The target is the ferrous iron transporter FeoA-like domain-containing protein from Kandleria vitulina.

Target sequence: MNMMPINLCHENEVVTVRKIKGKDLIRNHLNELGFVEGSTVKVVSKSGNSVILQVKESRVALDATMAKRVLV

Starting antibody Fv, numbered sequentially along each chain: VH: QVQLQESGPGLVKPSETLSLTCTVSGGSILSRSSALGWIRQPPGKGLEWIGSIYATGIKSYNPSLKSRVTISVDTSKNQFSLKMNSMTAADTAVYYCARLEFIVDDDDDSDNGYAIEYWGQGTLVTVSS VL: QSALTQPPSVSGAPGQRVAISCTGSSADVENLDDIHWYQQLPRTAPKLLIYGGNKRASGVPDRFSGSQSGTSASLVITGLQPEDEADYFCQSYDSNNFILVFGTGTKVTVL

The two are predicted to dock like this:
């Protein structure tokens, strides 16, 4: 299973979401933000424990507890 | 099958720099889900993680050792290395290289993480005058 | 100052059941990923025994089992055999800080 959590990516990497981990509430929340399997995501910047991600036309900030659930 | 083998000096003088190399055979050195790490074990004691390097090039180090440790990768030789400055007697230990794997399963409630799938045989490094 | 505490030793006679706990602090609940277990036979490198809290690595006998809940995990050996005499370590991963965390280690003695 050649996956890793998105917060291990470098800034400016473009990756594809392969899996969303977590209970229904967490998965639904990430899905509502645009993180679904097959989505293309760019890692815009990293600050402390947070990452700013580009999903389609939106920028979304995830803290580490959420970002680790987005597998790419 | 993947195999890891440490090489380097078994004896280091106090204040000198330890330099160890790990050679990976039987497969590629890194994949996207893998990482390369160093772990040590003082005689009769537990395991201490030293640091890791990920396929993306991100490095992470044990905070207590961070100031004197560097890990690097040479993909053309299928090798990665450890440098540890300012060695003291407290650094006497068996040093293991390791290949870590991000474990993913079908349980959506699990918090998957890195485990050590492959260990080197270990090399004793003694720090003595 | 290890985040994962194990008993220093446990013992049992052949055929008996032993259990090894692995306990993180309450502060670790949100930071640490699943627990993995390693067996270290005398004078050898550790090897992966249980991963993801409860899954056996290839070739590991059924008498080894794992479980986890919250900040705690347990490794159980049933039908204890002389060759099970070894050191056992739990390990987790802090995905927030990219830190590998080992337990303090447990020596299993077969009487």
């Amino acid at each position: 299973m050649n996956m890793m959590p998105i917060n291990l990516c470098h800034e400016n990497e473009v990756v594809t979401v392969r899996k969303i981990k977590g209970k229904d509430l967490i998965r639904n929340h990430l899905n509502e933000l645009g993180f679904v399997e097959g989505s293309t995501v760019k890692v815009v910047s990293k600050s402390g424990n947070s990452v700013i991600l580009q999903v389609k036309e939106s920028r979304v900030a995830l803290d580490a507890t959420m970002a680790k659930r987005v597998l790419v | 099958q993947v195999q890891l083998q440490e090489s380097g000096p078994g004896l280091v003088k106090p204040s000198e720099t330890l330099s160890l190399t790990c050679t990976v055979s039987g497969g590629s050195i890194l994949s996207r889900s893998s990482a390369l790490g160093w772990i040590r074990q003082p005689p009769g004691k537990g395991l201490e993680w030293i640091g890791s390097i990920y396929a993306t090039g991100i490095k992470s180090y044990n905070p207590s050792l961070k100031s004197r440790v560097t890990i690097s990768v040479d993909t053309s030789k299928n090798q990665f290395s450890l440098k540890m400055n300012s060695m003291t007697a407290a650094d006497t230990a068996v040093y293991y290289c390791a290949r870590l794997e991000f474990i993913v399963d079908d349980d959506d409630d699990s918090d998957n993480g890195y485990a050590i799938e492959y260990w080197g045989q270990g090399t004793l490094v003694t720090v003595s005058s | 100052q290890s985040a994962l505490t194990q008993p220093p030793s446990v013992s049992g006679a052949p055929g008996q059941r032993v259990a090894i706990s692995c306990t993180g602090s309450s502060a670790d609940v949100e930071n640490l990923d699943d627990i993995h277990w390693y067996q270290q036979l005398p004078r050898t490198a550790p090897k992966l025994l249980i991963y993801g809290g409860n899954k056996r690595a290839s070739g590991v006998p059924d008498r080894f089992s794992g479980s986890q809940s919250g900040t705690s995990a347990s490794l159980v050996i049933t039908g204890l055999q002389p060759e099970d005499e070894a050191d056992y370590f739990c390990q987790s991963y802090d995905s927030n800080n990219f830190i590998l965390v080992f337990g303090t280690g447990t020596k299993v003695t077969v009487l």

All structures and binding effects here are computed by a model, not measured.

The first mutant is heavy-chain D105Y, which our model estimates leaves binding about unchanged. In CDR-H3, the aspartate forms a salt bridge with target K21 and a backbone hydrogen bond to target K19. Tyrosine makes only a backbone hydrogen bond to K21, suggesting that the salt bridge is dispensable. The starting design remains the running best.

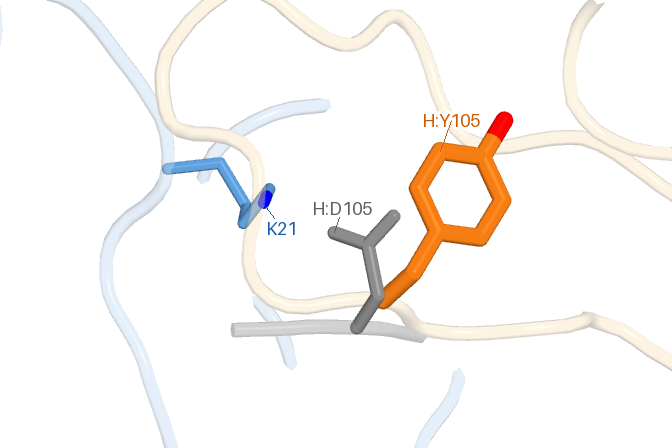
Heavy-chain D105Y beside target K21, with the old side chain gray, the new one orange and the target's residues blue. Only one of the repeated predictions is pictured each time, with dashes for its possible hydrogen bonds; only those that persist from model to model count as bonds in the text.

From what the model says, heavy-chain T56W likely diminishes binding. This CDR-H2 threonine rests against target M4 and hydrogen-bonds to the backbone of target L8. Tryptophan adds packing against target H10 but loses the L8 bond, so a small polar side chain may suit the spot better.

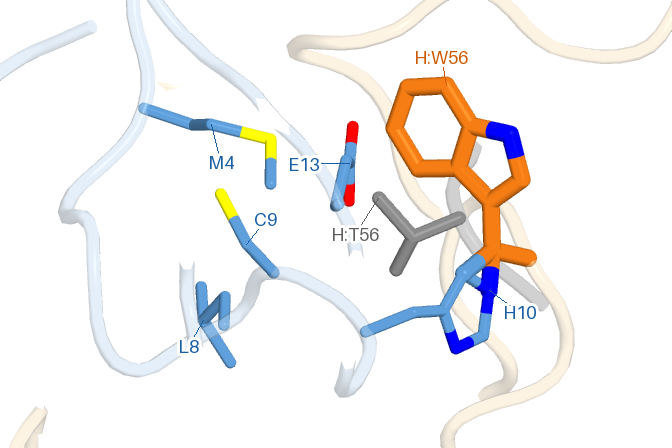
Heavy-chain T56W near target M4, L8 and H10.

The heavy-chain Y114G variant is predicted to bind far less strongly than the running best. The CDR-H3 tyrosine lies against target L8, and with glycine the model cannot place the antibody confidently. Losing the ring probably removes important hydrophobic packing and may loosen the loop.

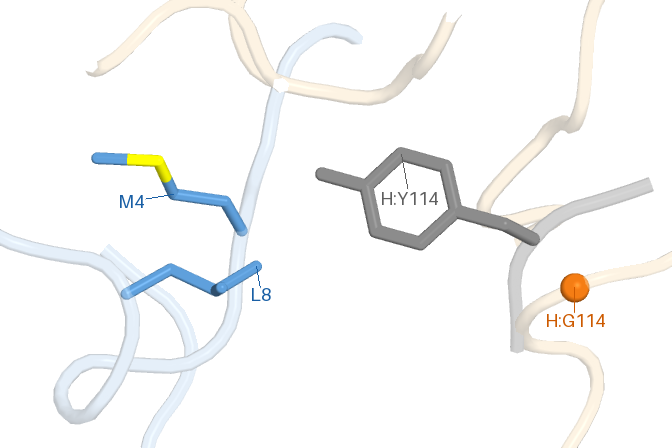
Heavy-chain Y114G with target M4 and L8.

The prediction for heavy-chain R32W, in CDR-H1, is that it seems not to matter for binding. Tryptophan keeps arginine's contacts with target N2 and M4 and also reaches M3, C9, V15 and V72. Meanwhile, CDR-H3 loses polar bonds to target K21, possibly offsetting the gain.

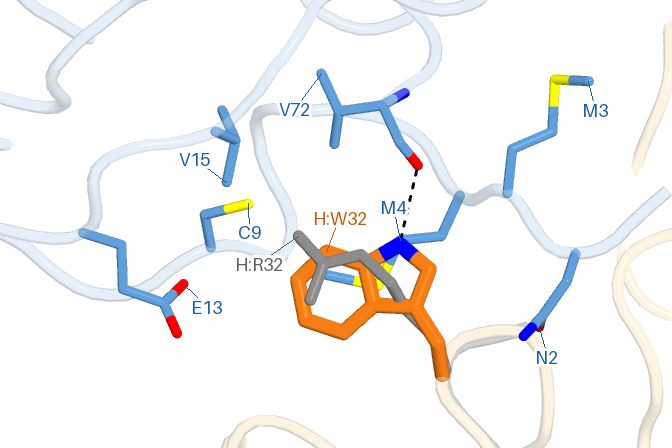
Heavy-chain R32W among target N2, M3, M4, C9, V15 and V72.

Our model estimates that heavy-chain R32Y, S33H and F102L together diminish binding. The new CDR-H1 residues add hydrogen bonds to target M1 and N2. In CDR-H3, leucine retains phenylalanine's contact with target P5 but not L71, and heavy-chain D105 loses its salt bridge. No single mutation can be blamed, and the set is dropped.

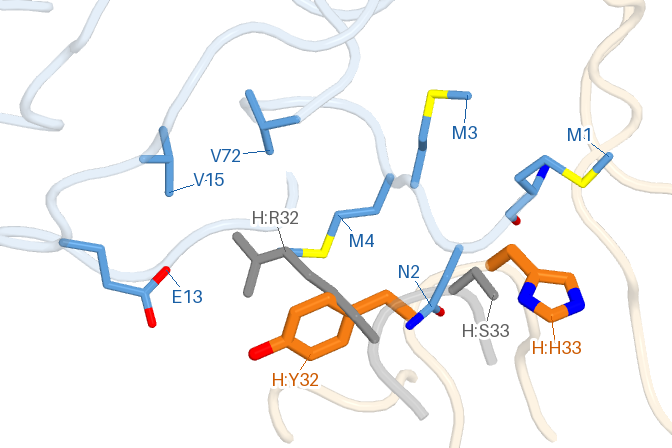
Heavy-chain R32Y and S33H near target M1, N2, M3 and M4.

According to the model, heavy-chain D109E likely has no effect on binding. The CDR-H3 aspartate touches target K23, whereas the longer glutamate finds no stable partner despite having the same charge. That contact appears to contribute little.

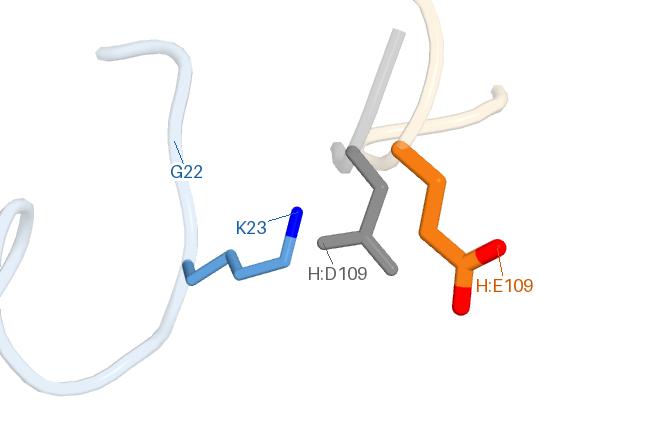
Heavy-chain D109E beside target G22 and K23.

The light-chain F98T variant is expected to bind about as strongly as the running best. In CDR-L3, phenylalanine lies against target N7 and L8, while threonine holds only L8. A smaller side chain apparently suffices if it still reaches that leucine.

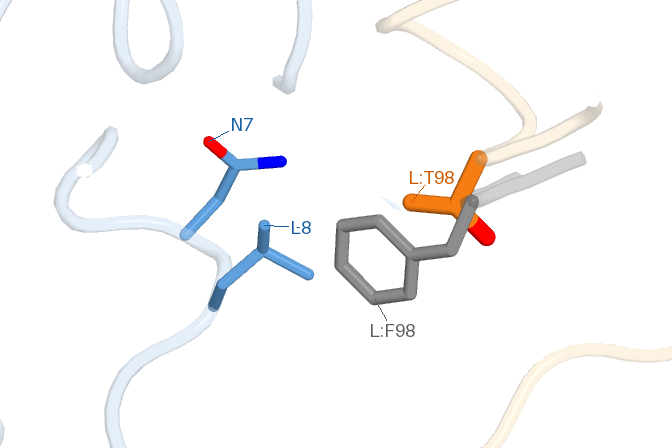
Light-chain F98T with target N7 and L8.

The prediction for light-chain Y93W is that it seems to help binding. The CDR-L3 tyrosine only grazes target L8, but tryptophan settles against both P5 and L8, and light-chain N96 gains contact with target N49. The larger ring plausibly covers this hydrophobic patch more fully. This mutant becomes the running best.

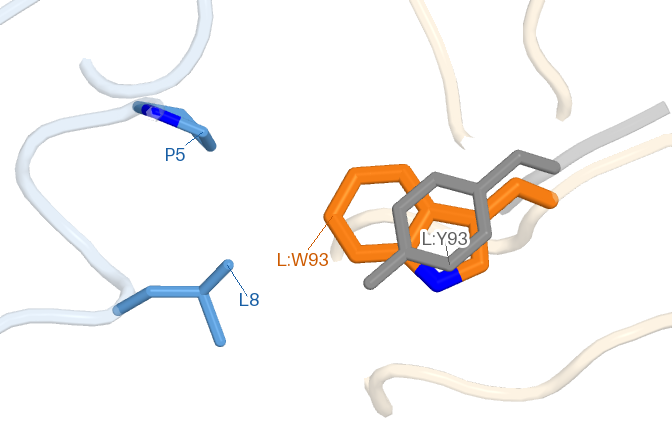
Light-chain Y93W beside target P5 and L8.

Our model estimates that heavy-chain D109T does not appreciably change binding. In the running best, the aspartate merely brushes target G22 and K23, and threonine just brushes K23. The position seems too loosely engaged for its charge to matter much.

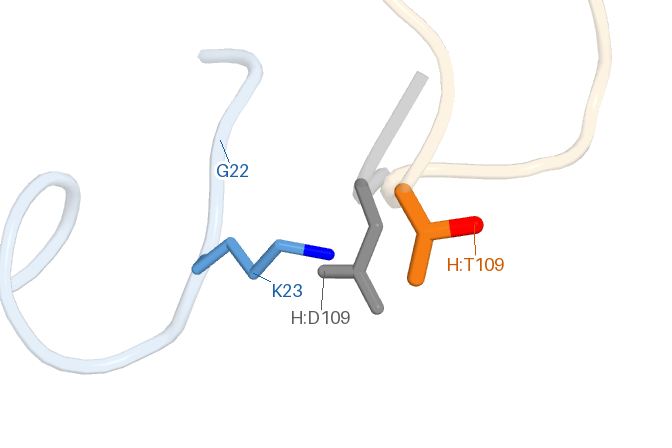
Heavy-chain D109T near target G22 and K23.

From what the model says, combining heavy-chain D105T and N112P with light-chain S95A likely enhances binding. Threonine gives up the salt bridge to target K21 but keeps the backbone hydrogen bond. Proline retains asparagine's contact with target K21 and adds L71, while heavy-chain V104 gains target K19 and K21. Alanine preserves serine's backbone bond to target N7 and its contact with K68. Better nonpolar packing or a stiffer CDR-H3 could be responsible, though the contributions cannot be separated. All three mutations are carried forward.

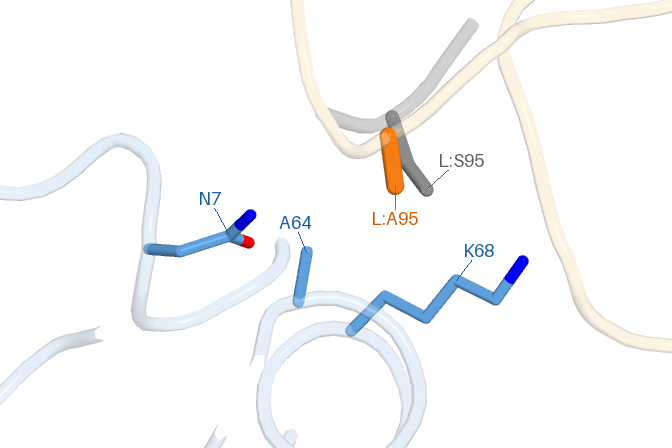
Light-chain S95A with target N7, A64 and K68.

The light-chain F98G variant is predicted to bind less strongly than the running best. Glycine loses the ring's contacts with target N7 and L8, and light-chain A95 loses its backbone bond to N7. Since threonine was tolerated earlier, the position seems to need a side chain, though not necessarily an aromatic one.

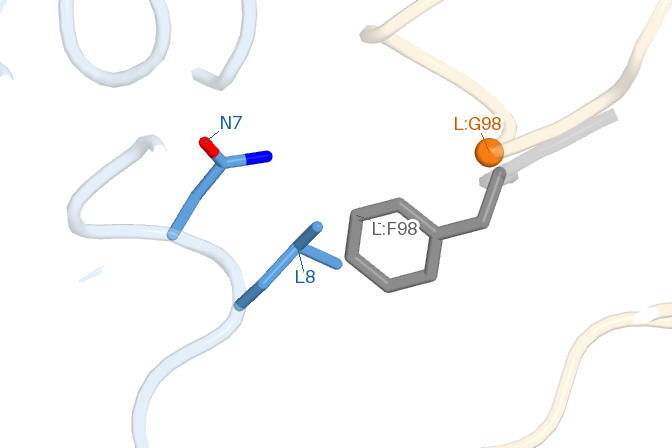
Light-chain F98G beside target N7 and L8.

In the model, heavy-chain V104I seems not to matter for binding. Valine in CDR-H3 touches target K19, K21 and L71, while isoleucine keeps L71 and trades the lysines for M3. This looks like an even exchange of packing, and valine stays.

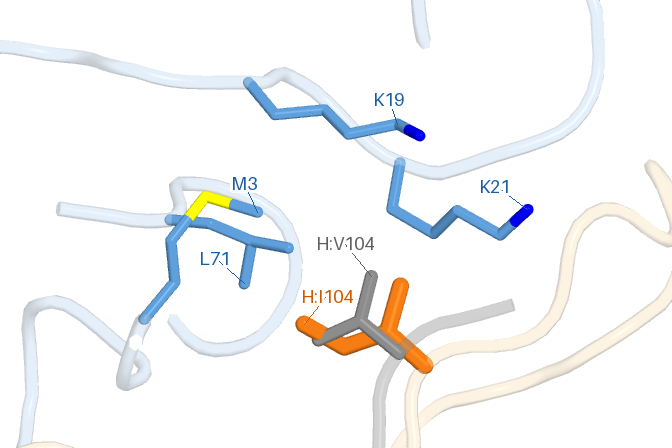
Heavy-chain V104I among target M3, K19, K21 and L71.

Our model estimates that light-chain N96I leaves binding much the same. The CDR-L3 asparagine contacts target A64, and isoleucine reaches N49 as well. Any benefit may be cancelled by heavy-chain V104 losing contact with target K19.

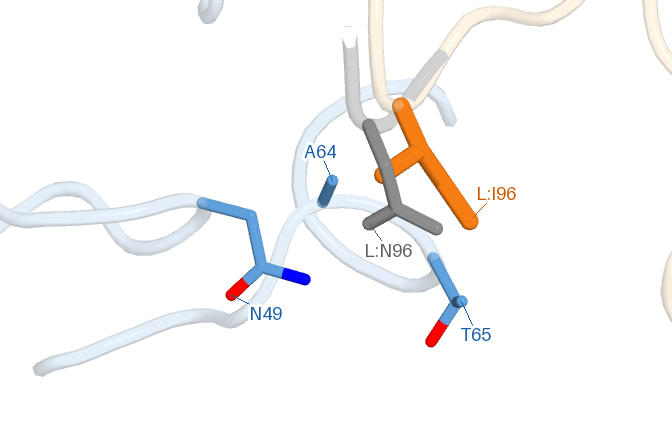
Light-chain N96I near target N49, A64 and T65.

By the model's account, light-chain N96Y likely has no effect on binding. Tyrosine extends from target A64 to N49 and T65 and hydrogen-bonds to D63. Elsewhere, heavy-chain D108 gains a backbone bond to target K23 but approaches target D24, which may repel it. A larger footprint need not improve a design.

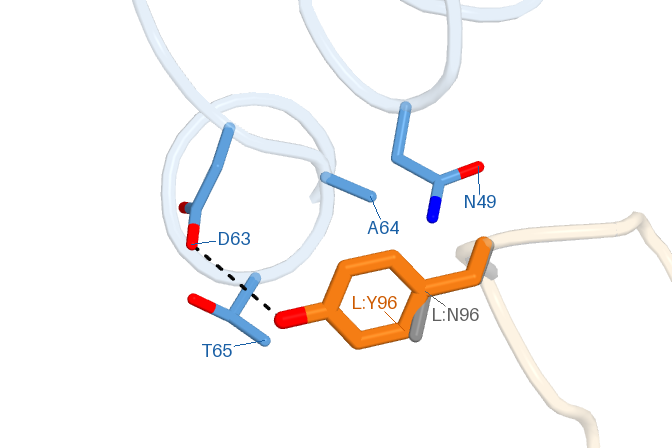
Light-chain N96Y with target N49, D63, A64 and T65.

The heavy-chain S33R variant is expected to bind less strongly than the running best. Arginine keeps serine's contact with target N2 and adds a hydrogen bond to the M1 backbone, but heavy-chain V104 loses target K19 and K21. The long, charged side chain may disturb the seating of CDR-H3.

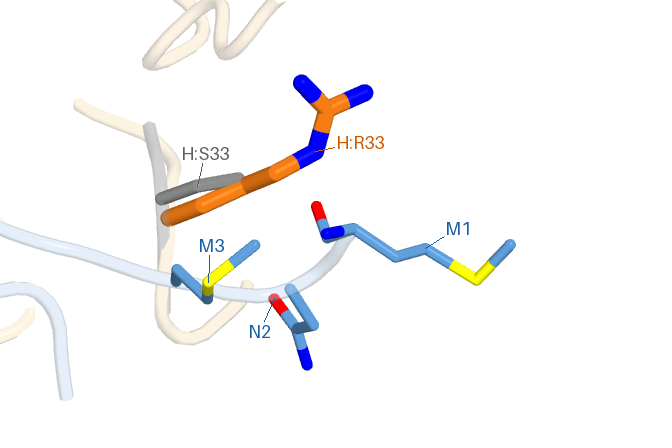
Heavy-chain S33R beside target M1, N2 and M3.

The prediction for heavy-chain F102L alone is that it seems to help binding. Phenylalanine contacts target M4, P5 and L71, and leucine keeps only P5. However, heavy-chain R32 gains target M3, heavy-chain S33 shifts from target N2 to M1, and heavy-chain V104 also reaches M1. The smaller side chain may let the target's N-terminus settle closer. This mutant becomes the running best, showing that a mutation from a rejected combination can succeed in another context.

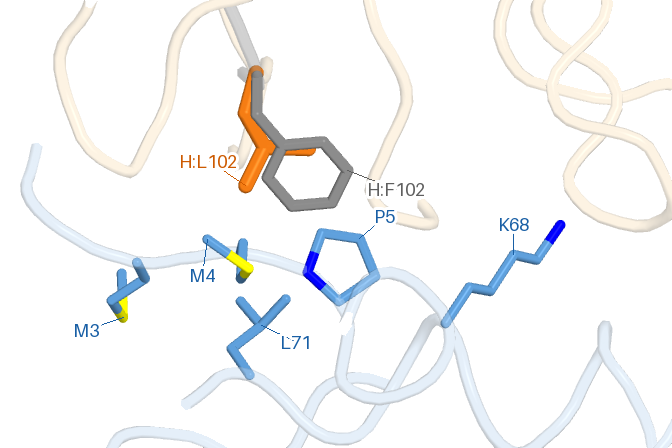
Heavy-chain F102L among target M3, M4, P5 and L71.

Our model estimates that heavy-chain E101M makes little difference to binding. The CDR-H3 glutamate hardly reaches target M1, and methionine has no lasting contact. Heavy-chain S33 and L102 pick up contacts with target M3 to no evident benefit, so glutamate stays.

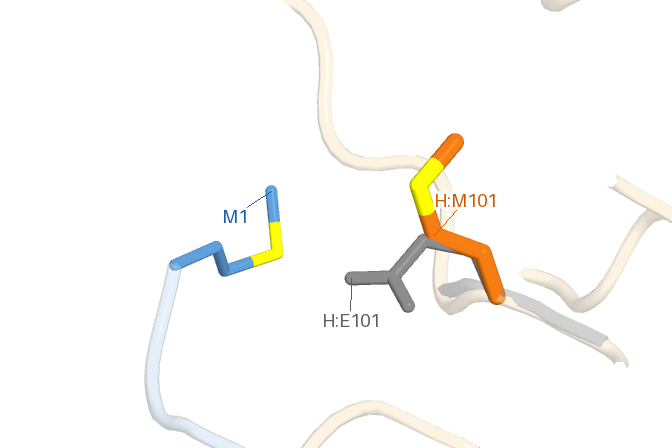
Heavy-chain E101M near target M1.

From what the model says, heavy-chain Y114L likely diminishes binding greatly. Tyrosine lies against target P5 and L8, but leucine holds neither, and CDR-H1 loses contacts along the target's N-terminus. Together with the glycine result, this suggests that the ring's size and shape matter beyond hydrophobicity alone.

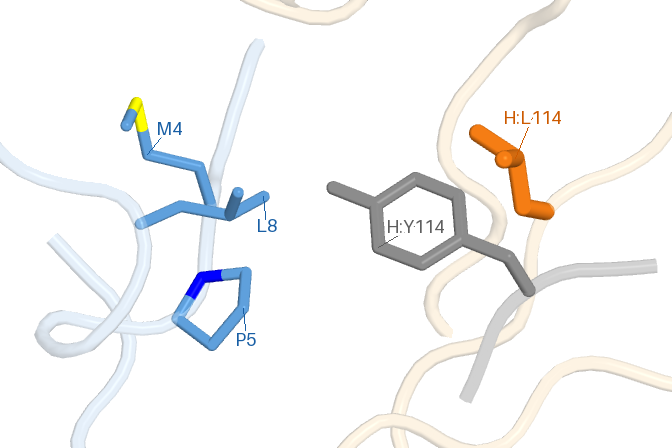
Heavy-chain Y114L with target M4, P5 and L8.

The overall best design carries heavy-chain F102L, D105T and N112P with light-chain Y93W and S95A. It is predicted to bind far better than the starting design, with a confidently modelled interface.

Final sequence: VH: QVQLQESGPGLVKPSETLSLTCTVSGGSILSRSSALGWIRQPPGKGLEWIGSIYATGIKSYNPSLKSRVTISVDTSKNQFSLKMNSMTAADTAVYYCARLELIVTDDDDSDPGYAIEYWGQGTLVTVSS VL: QSALTQPPSVSGAPGQRVAISCTGSSADVENLDDIHWYQQLPRTAPKLLIYGGNKRASGVPDRFSGSQSGTSASLVITGLQPEDEADYFCQSWDANNFILVFGTGTKVTVL

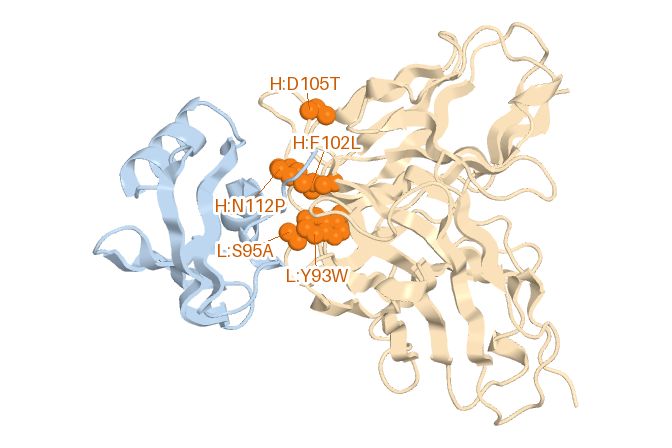
The final complex, with the target pale blue, the antibody pale orange and side chains that differ from the start as orange spheres.

The predictions favor a binder that covers target P5 and L8, using aromatic rings at heavy-chain Y114 and light-chain W93, a smaller hydrophobic residue at heavy-chain L102, and a side chain that reaches L8 from light-chain position 98. Heavy-chain T56 supplies a compact hydrogen-bonding group nearby. Heavy-chain T105 and P112, near target K21, are favored as a set with light-chain A95.

Around this core, heavy-chain D108 pairs with target R27, heavy-chain D111 with target K68 and R69, and light-chain D33 with target K68, although no mutant tests these acids. Charge appears optional at heavy-chain positions 105 and 109, and extra bulk at light-chain position 96 brings no clear gain. The predictions disfavor removing the heavy-chain Y114 ring, reducing light-chain F98 to glycine, and placing bulky residues at heavy-chain positions 33 and 56.